User: The target is cyclic di-GMP phosphodiesterase from Sporomusa.

Target sequence: MQKVASLLSLLGKHDPSTLSHCQSVAMQMFEWAACMDFSEREMQKSLTCGMVHDIGKLCLSSTILNKAEPLSEHEETMVKFHPLYGEAILNAMGLAEISRVIRYHRDRYDGCGSPDGLKEAELPFLSRMLAVCDAFDEMTNRRQETSRNLNTQQALQAIKRCAGTRFDPWLCQQFNSYMERIEATRDEYLS

Starting binder: MNLSEKYIRLMIIYLKYLHDLYGNLSDEEVKKYVREFMEQNGIPVKEEDVEFLLKLFNEIMKNE

Predicted complex (target, then binder):
Amino acid sequence: MQKVASLLSLLGKHDPSTLSHCQSVAMQMFEWAACMDFSEREMQKSLTCGMVHDIGKLCLSSTILNKAEPLSEHEETMVKFHPLYGEAILNAMGLAEISRVIRYHRDRYDGCGSPDGLKEAELPFLSRMLAVCDAFDEMTNRRQETSRNLNTQQALQAIKRCAGTRFDPWLCQQFNSYMERIEATRDEYLS
Amino acid sequence: MNLSEKYIRLMIIYLKYLHDLYGNLSDEEVKKYVREFMEQNGIPVKEEDVEFLLKLFNEIMKNE
């Protein structure tokens, strides 16, 4: 935990918006894991994976991360490979259990364009969950001043259209059920 | 208090994680994280609930 806290401190200094995104994804992973009846230990692992999933962005300049103009082809490649940088950082910190999750969290479920050719159940389960939460946060993100934000229903539809390609189709169904449960759980929590 | 027992348990697990992550949390830090969790879940932030969770968390951690 001390090593994770140090990494998050560095990430926050490097790019506060990326840290904020990671915290939001971590909270969503935790809540989704609770809805899926994960053990407390697995819920906490899900939190950690969400917290550090973009740690590879420490290897990218703040200029690239905050660029308003379209990225060059070279810059896009650097951004695309940040999960590899994240895996390397986490392995160097002795966090091998989660480094594999972070390595594959942006790989497609169908394996198309994947450097390692992993697909479907070959991808770690938490990587497949992270892919959904990461995309959902990006689509509904209100932290960016000029971004077009999708509402929850629009984001769920966009995720559904990518079931079986970008995302695990079973997890897409579970994510939709989780989002419905959030409304019911809010009523229960406010009783 | 408007919080269900199930939600209270979830919040305590979350706060214990943050305590393990960051070390000892100040009262203001605990309140901040409680408010952020409520806001992300679309739950109205009521300071009486925030204060209740703070007191409950501090009591739990005192016995650890």
């Amino acid at each position: 935990m001390q090593k994770v806290a140090s990494l998050l401190s560095l990430l926050g200094k490097h790019d506060p918006s990326t840290l904020s995104h990671c915290q939001s994804v971590a909270m969503q992973m935790f809540e989704w894991a609770a809805c899926m009846d994960f053990s407390e230990r697995e819920m906490q692992k899900s939190l950690t994976c969400g917290m550090v999933h973009d740690i590879g962005k420490l290897c990218l300049s703040s200029t690239i991360l905050n660029k308003a103009e379209p990225l060059s082809e070279h810059e896009e490649t650097m951004v695309k490979f940040h999960p590899l940088y994240g895996e390397a950082i986490l392995n160097a910190m002795g966090l091998a259990e989660i480094s594999r999750v972070i390595r594959y969290h942006r790989d497609r479920y169908d394996g198309c364009g994947s450097p390692d050719g992993l697909k479907e159940a070959e991808l770690p389960f938490l990587s497949r969950m992270l892919a959904v939460c990461d995309a959902f946060d990006e689509m509904t993100n209100r932290r960016q001043e000029t971004s077009r934000n999708l509402n929850t229903q629009q984001a769920l539809q966009a995720i559904k259209r990518c079931a079986g390609t970008r995302f695990d189709p079973w997890l897409c169904q579970q994510f939709n059920s989780y989002m419905e449960r959030i409304e019911a759980t809010r009523d229960e929590y406010l009783s | 208090m408007n919080l269900s027992e199930k939600y209270i348990r979830l919040m305590i697990i979350y706060l214990k994680y943050l305590h393990d992550l960051y070390g000892n949390l100040s009262d203001e830090e605990v309140k901040k994280y409680v408010r952020e969790f409520m806001e992300q879940n679309g739950i109205p932030v009521k300071e009486e609930d925030v204060e209740f969770l703070l007191k409950l968390f501090n009591e739990i951690m005192k016995n650890e």

Every structure, and every gain, loss or unchanged result, is computed rather than measured. What does the binder edit Tyr22→Asp do?

Expert: Tyr22, in binder helix 1, rests against target Ala5. The variant is predicted to bind far worse and is dropped. No reliable pose emerges; a negative charge may be unwelcome beside this nonpolar patch.

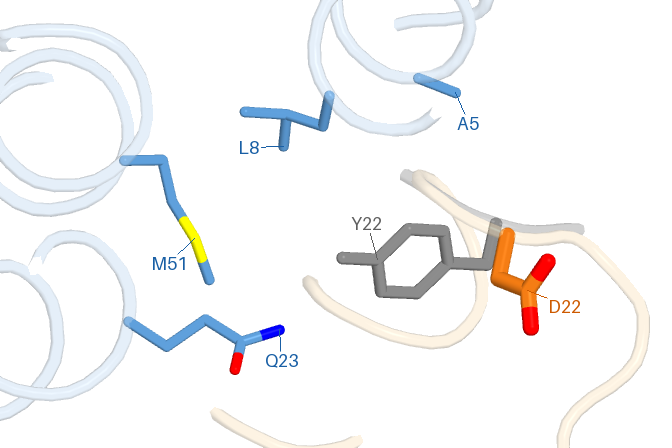
Tyr22→Asp, with the old side chain gray, the new one orange, and target Ala5, Leu8, Gln23 and Met51 blue. The close-ups each come from a single predicted structure, whose polar contacts are dashed; the text follows the consensus of the predictions, so the two can differ.

User: What about Leu10→Tyr?

Expert: Leu10, in helix 1, touches target Phe30. The edit is predicted to impair binding, so leucine stays. Tyrosine meets target Ala34 and Met43 instead, perhaps because its ring fits poorly in leucine's space.

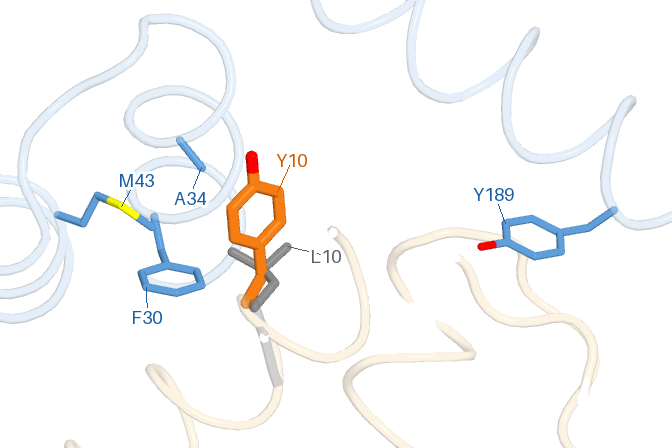
Leu10→Tyr with target Phe30, Ala34, Met43 and Tyr189.

User: And Lys6→Tyr?

Expert: Lys6, in helix 1, lies against target Tyr189. This variant is predicted to bind more weakly and is set aside. Tyrosine hydrogen-bonds to target Ser24 and Arg143 and touches Met27 and Arg142, but the binder sits differently, apparently in a poorer arrangement.

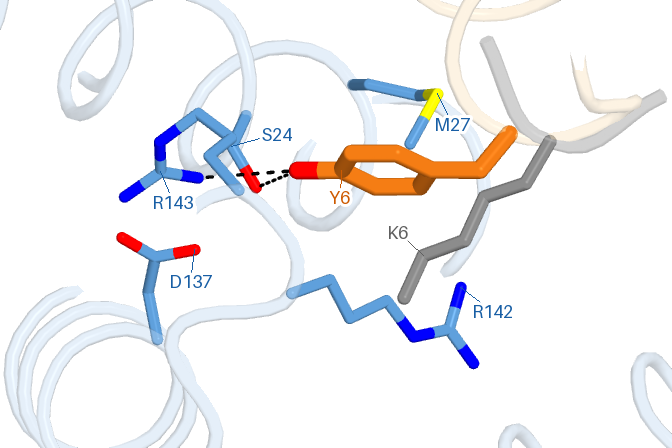
Lys6→Tyr, the old binder overlaid on the new pose, with target Ser24, Met27, Arg142 and Arg143.

User: How does Gln40→Phe fare?

Expert: Gln40, in helix 2, touches target Met27 and hydrogen-bonds to the Ser24 backbone. The variant is predicted to bind better and becomes the best design so far. The ring spreads across target Ser24, Met27, Gln28 and Glu31, probably burying enough surface to outweigh the lost bond.

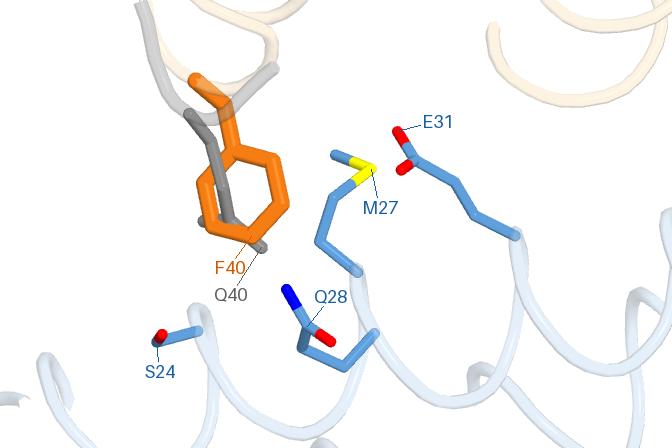
Gln40→Phe with target Ser24, Met27, Gln28 and Glu31.

User: What does Lys16→Pro do to that design?

Expert: Lys16 forms a salt bridge with target Glu40. With proline the design is far less likely to bind, by the model, so lysine stays. It has no dependable placement on the target. Proline removes the charge and probably disrupts helix 1.

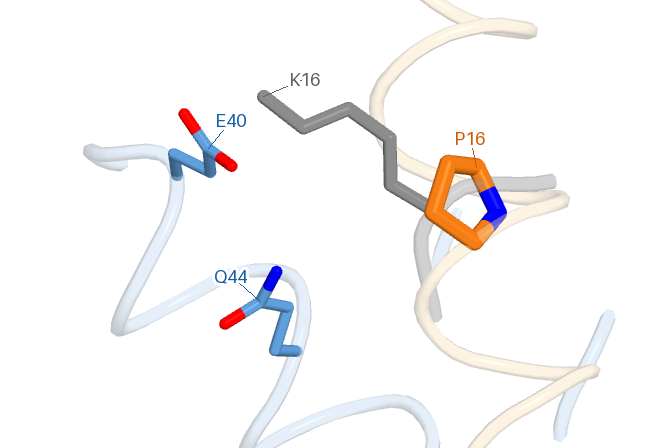
Lys16→Pro with target Glu40 and Gln44.

User: And Leu3→Arg?

Expert: Leu3, in the opening loop, contacts target Tyr189. Predicted binding is about the same, and the edit is not kept. Arginine makes a salt bridge with target Glu188, possibly offset by packing lost at binder Asn2, Phe37 and Phe40.

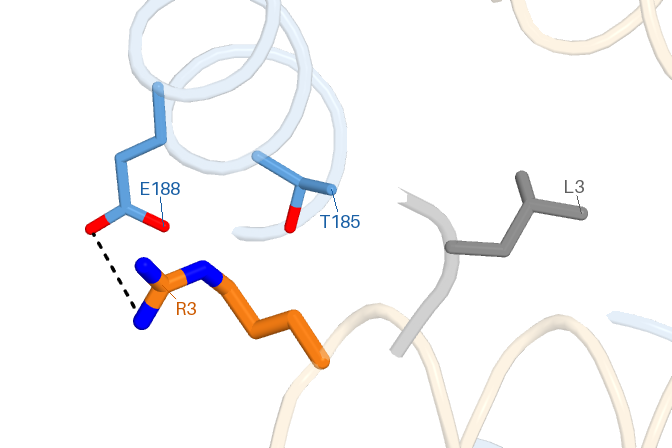
Leu3→Arg, the old binder overlaid on the new pose, with target Thr185 and Glu188.

User: What about Leu3→Val?

Expert: This shortens the same leucine beside target Tyr189. Predicted binding hardly changes, so leucine remains. Valine only grazes that ring, suggesting that packing from position 3 matters little.

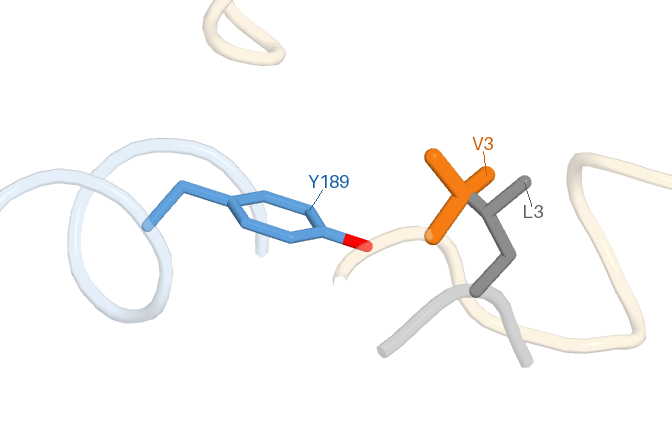
Leu3→Val with target Tyr189.

User: What happens with Leu21→Ala?

Expert: Leu21, in helix 1, nestles among target Met1, Val4 and Ala5. The edit is predicted to impair binding greatly and is discarded. Alanine scarcely reaches target Met1, Gln2 and Ala5, likely leaving a hydrophobic patch poorly covered.

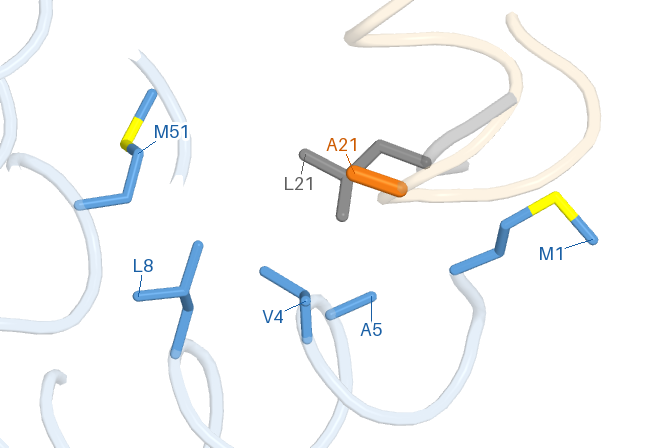
Leu21→Ala with target Met1, Val4, Ala5, Leu8 and Met51.

User: And Asp49→Gly?

Expert: Asp49, in helix 3, hydrogen-bonds to target Tyr189. The variant is predicted to bind about as well as the best design so far and is not adopted. Glycine makes no lasting target contact, so that bond seems dispensable.

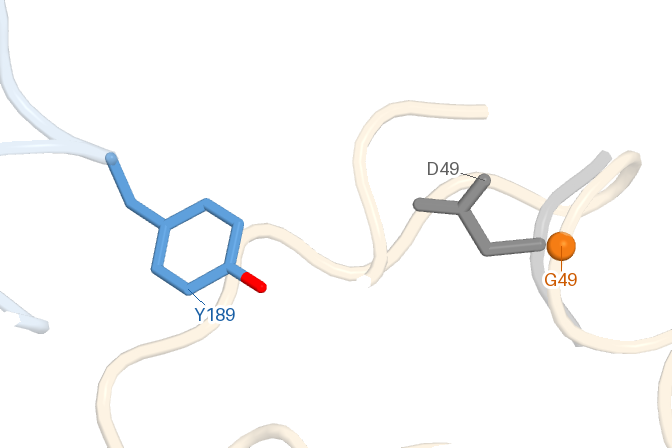
Asp49→Gly with target Tyr189.

User: How about Tyr17→Trp?

Expert: Tyr17, in helix 1, touches target Met1, Gln44, Leu47 and Thr48, and hydrogen-bonds to that threonine. The variant is predicted to bind more tightly, and Trp17 is carried forward with Phe40. Tryptophan keeps those contacts, reaches target Met51 and hydrogen-bonds to the Gln44 backbone. Its larger ring probably fills this partly polar site better while still offering a hydrogen-bond donor.

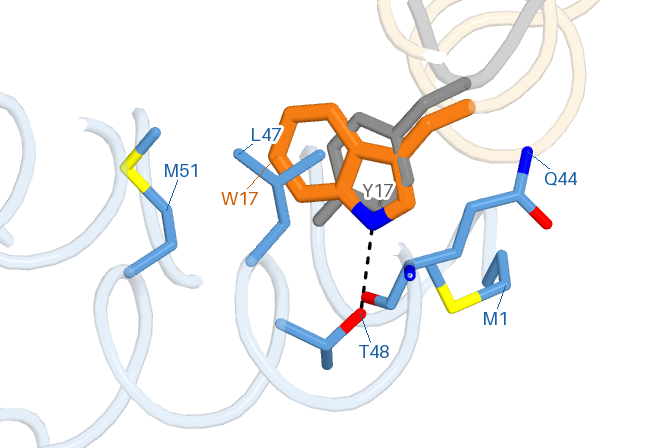
Tyr17→Trp with target Met1, Gln44, Leu47, Thr48 and Met51.

User: What does Asn41→Lys do?

Expert: Asn41, in helix 2, hydrogen-bonds to target Glu31. Predicted binding holds roughly level, and asparagine stays. Lysine lies against the same glutamate and forms a salt bridge, apparently an even trade, as can happen where water competes for charges.

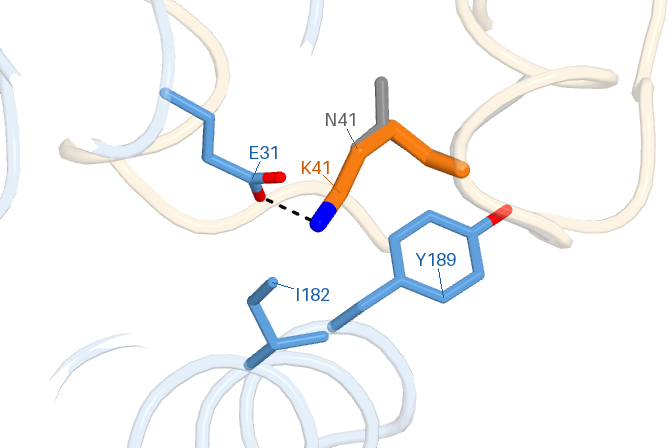
Asn41→Lys with target Glu31, Ile182 and Tyr189.

User: And Tyr22→Asn?

Expert: Tyr22 still leans on target Ala5. The model expects similar binding, so tyrosine is retained. Asparagine only brushes Ala5. The ring thus seems optional, which points to charge as aspartate's problem, although that trial used an earlier design.

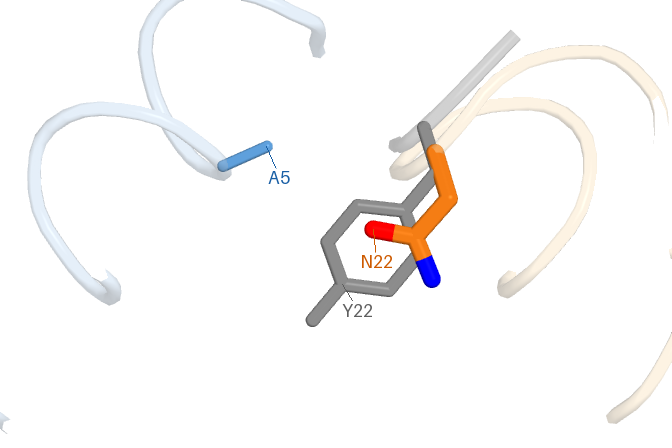
Tyr22→Asn with target Ala5.

User: What about Leu10→Phe?

Expert: Leu10 sits against target Phe30. This variant is predicted to bind much more weakly and is dropped. Phenylalanine keeps that contact and adds target Ala34 and Met43, so contacts alone do not explain the loss. Together with the tyrosine trial, it suggests aromatic rings are too bulky or rigid here.

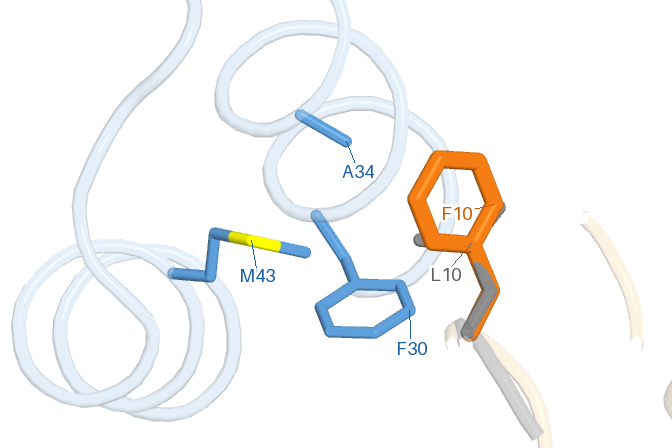
Leu10→Phe with target Phe30, Ala34 and Met43.

User: How does Met1→Leu fare?

Expert: The binder's Met1 has no stable target contact. Predicted binding is essentially unchanged, and the edit is left out. Leucine's backbone hydrogen-bonds to target Ser191, an interaction that needs no particular side chain.

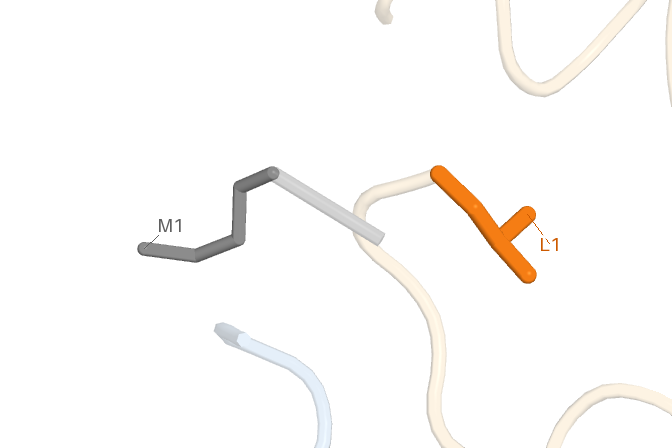
Met1→Leu, the old binder overlaid on the new pose, with no target residue near enough to draw.

User: And Leu21→Tyr?

Expert: Leu21 now contacts target Met1, Val4, Ala5 and Leu8. With tyrosine the design is predicted to bind worse, so leucine stays. The ring keeps target Met1 and Val4 and hydrogen-bonds to Thr48, but leaves Ala5 and Leu8, while binder Trp17 loses its bond to target Gln44. Leucine seems to fit where alanine is too small and tyrosine too long or polar.

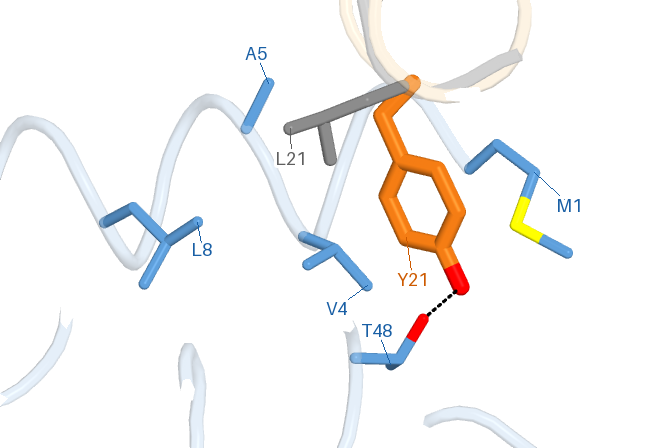
Leu21→Tyr with target Met1, Val4, Ala5, Leu8 and Thr48.

User: What happens with Phe37→Asn?

Expert: Phe37, in helix 2, lies against target Met27 and Phe30. The edit is predicted to improve binding and joins the best design so far. Asparagine only skims target Met27 and Glu31, which does not explain the gain. Elsewhere, binder Asn2 gains backbone hydrogen bonds with target Ser191 and binder Lys6 meets target Tyr189, while binder Lys16 loses its bridge to target Glu40. Removing the ring may let the binder settle differently.

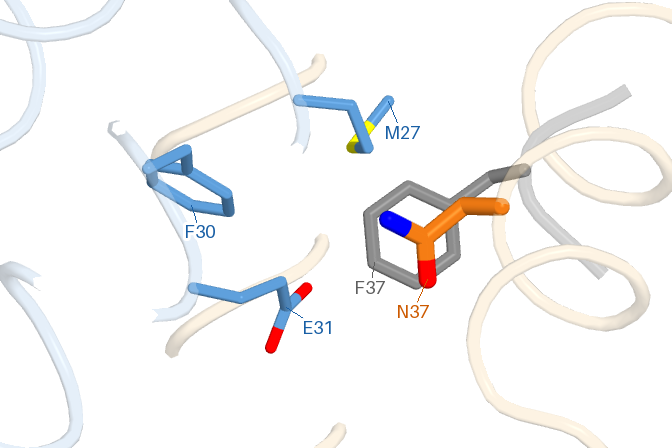
Phe37→Asn with target Met27, Phe30 and Glu31.

User: And Lys6→Ile?

Expert: Lys6 now touches target Tyr189 and forms a salt bridge with Glu188. The variant is less likely to bind, by the model, and is not kept. Isoleucine preserves the ring contact but cannot pair with glutamate, the likely cost.

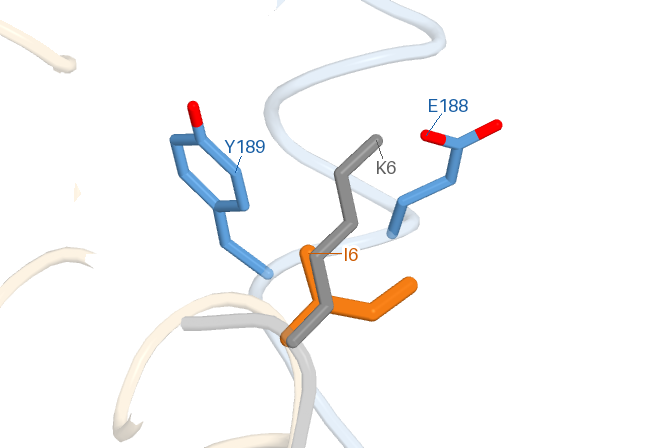
Lys6→Ile with target Glu188 and Tyr189.

User: Which design is best overall, and what does this target want?

Expert: The best carries Tyr17→Trp + Phe37→Asn + Gln40→Phe. It is predicted to bind far better than the starting binder, with a confidently modelled interface.

Final sequence: MNLSEKYIRLMIIYLKWLHDLYGNLSDEEVKKYVRENMEFNGIPVKEEDVEFLLKLFNEIMKNE

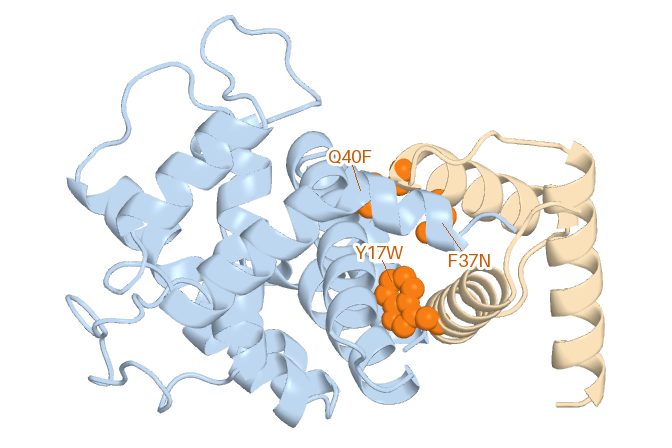
The final complex, with the target pale blue, the binder pale orange and the changed side chains as orange spheres.

The predictions favor a well-fitted hydrophobic face on binder helix 1: tryptophan at 17 against target Gln44, Leu47, Thr48 and Met51, leucine at 21 on the target's nonpolar N-terminal patch, and leucine at 10 beside target Ala34 and Met43. Binder Ile13 and Tyr14 cover target Phe30, though no trial tests them.

On helix 2, they favor phenylalanine at 40 across target Met27, Gln28 and Glu31, the smaller asparagine over phenylalanine at 37, and either asparagine or lysine at 41 facing target Glu31. Lysine at binder position 6 suits target Glu188 and Tyr189. Binder positions 1, 3 and 49 tolerate the edits tried.

They disfavor aromatic rings at binder position 10, alanine or tyrosine at 21, tyrosine or isoleucine at 6, aspartate at 22, and a helix-breaking proline at 16.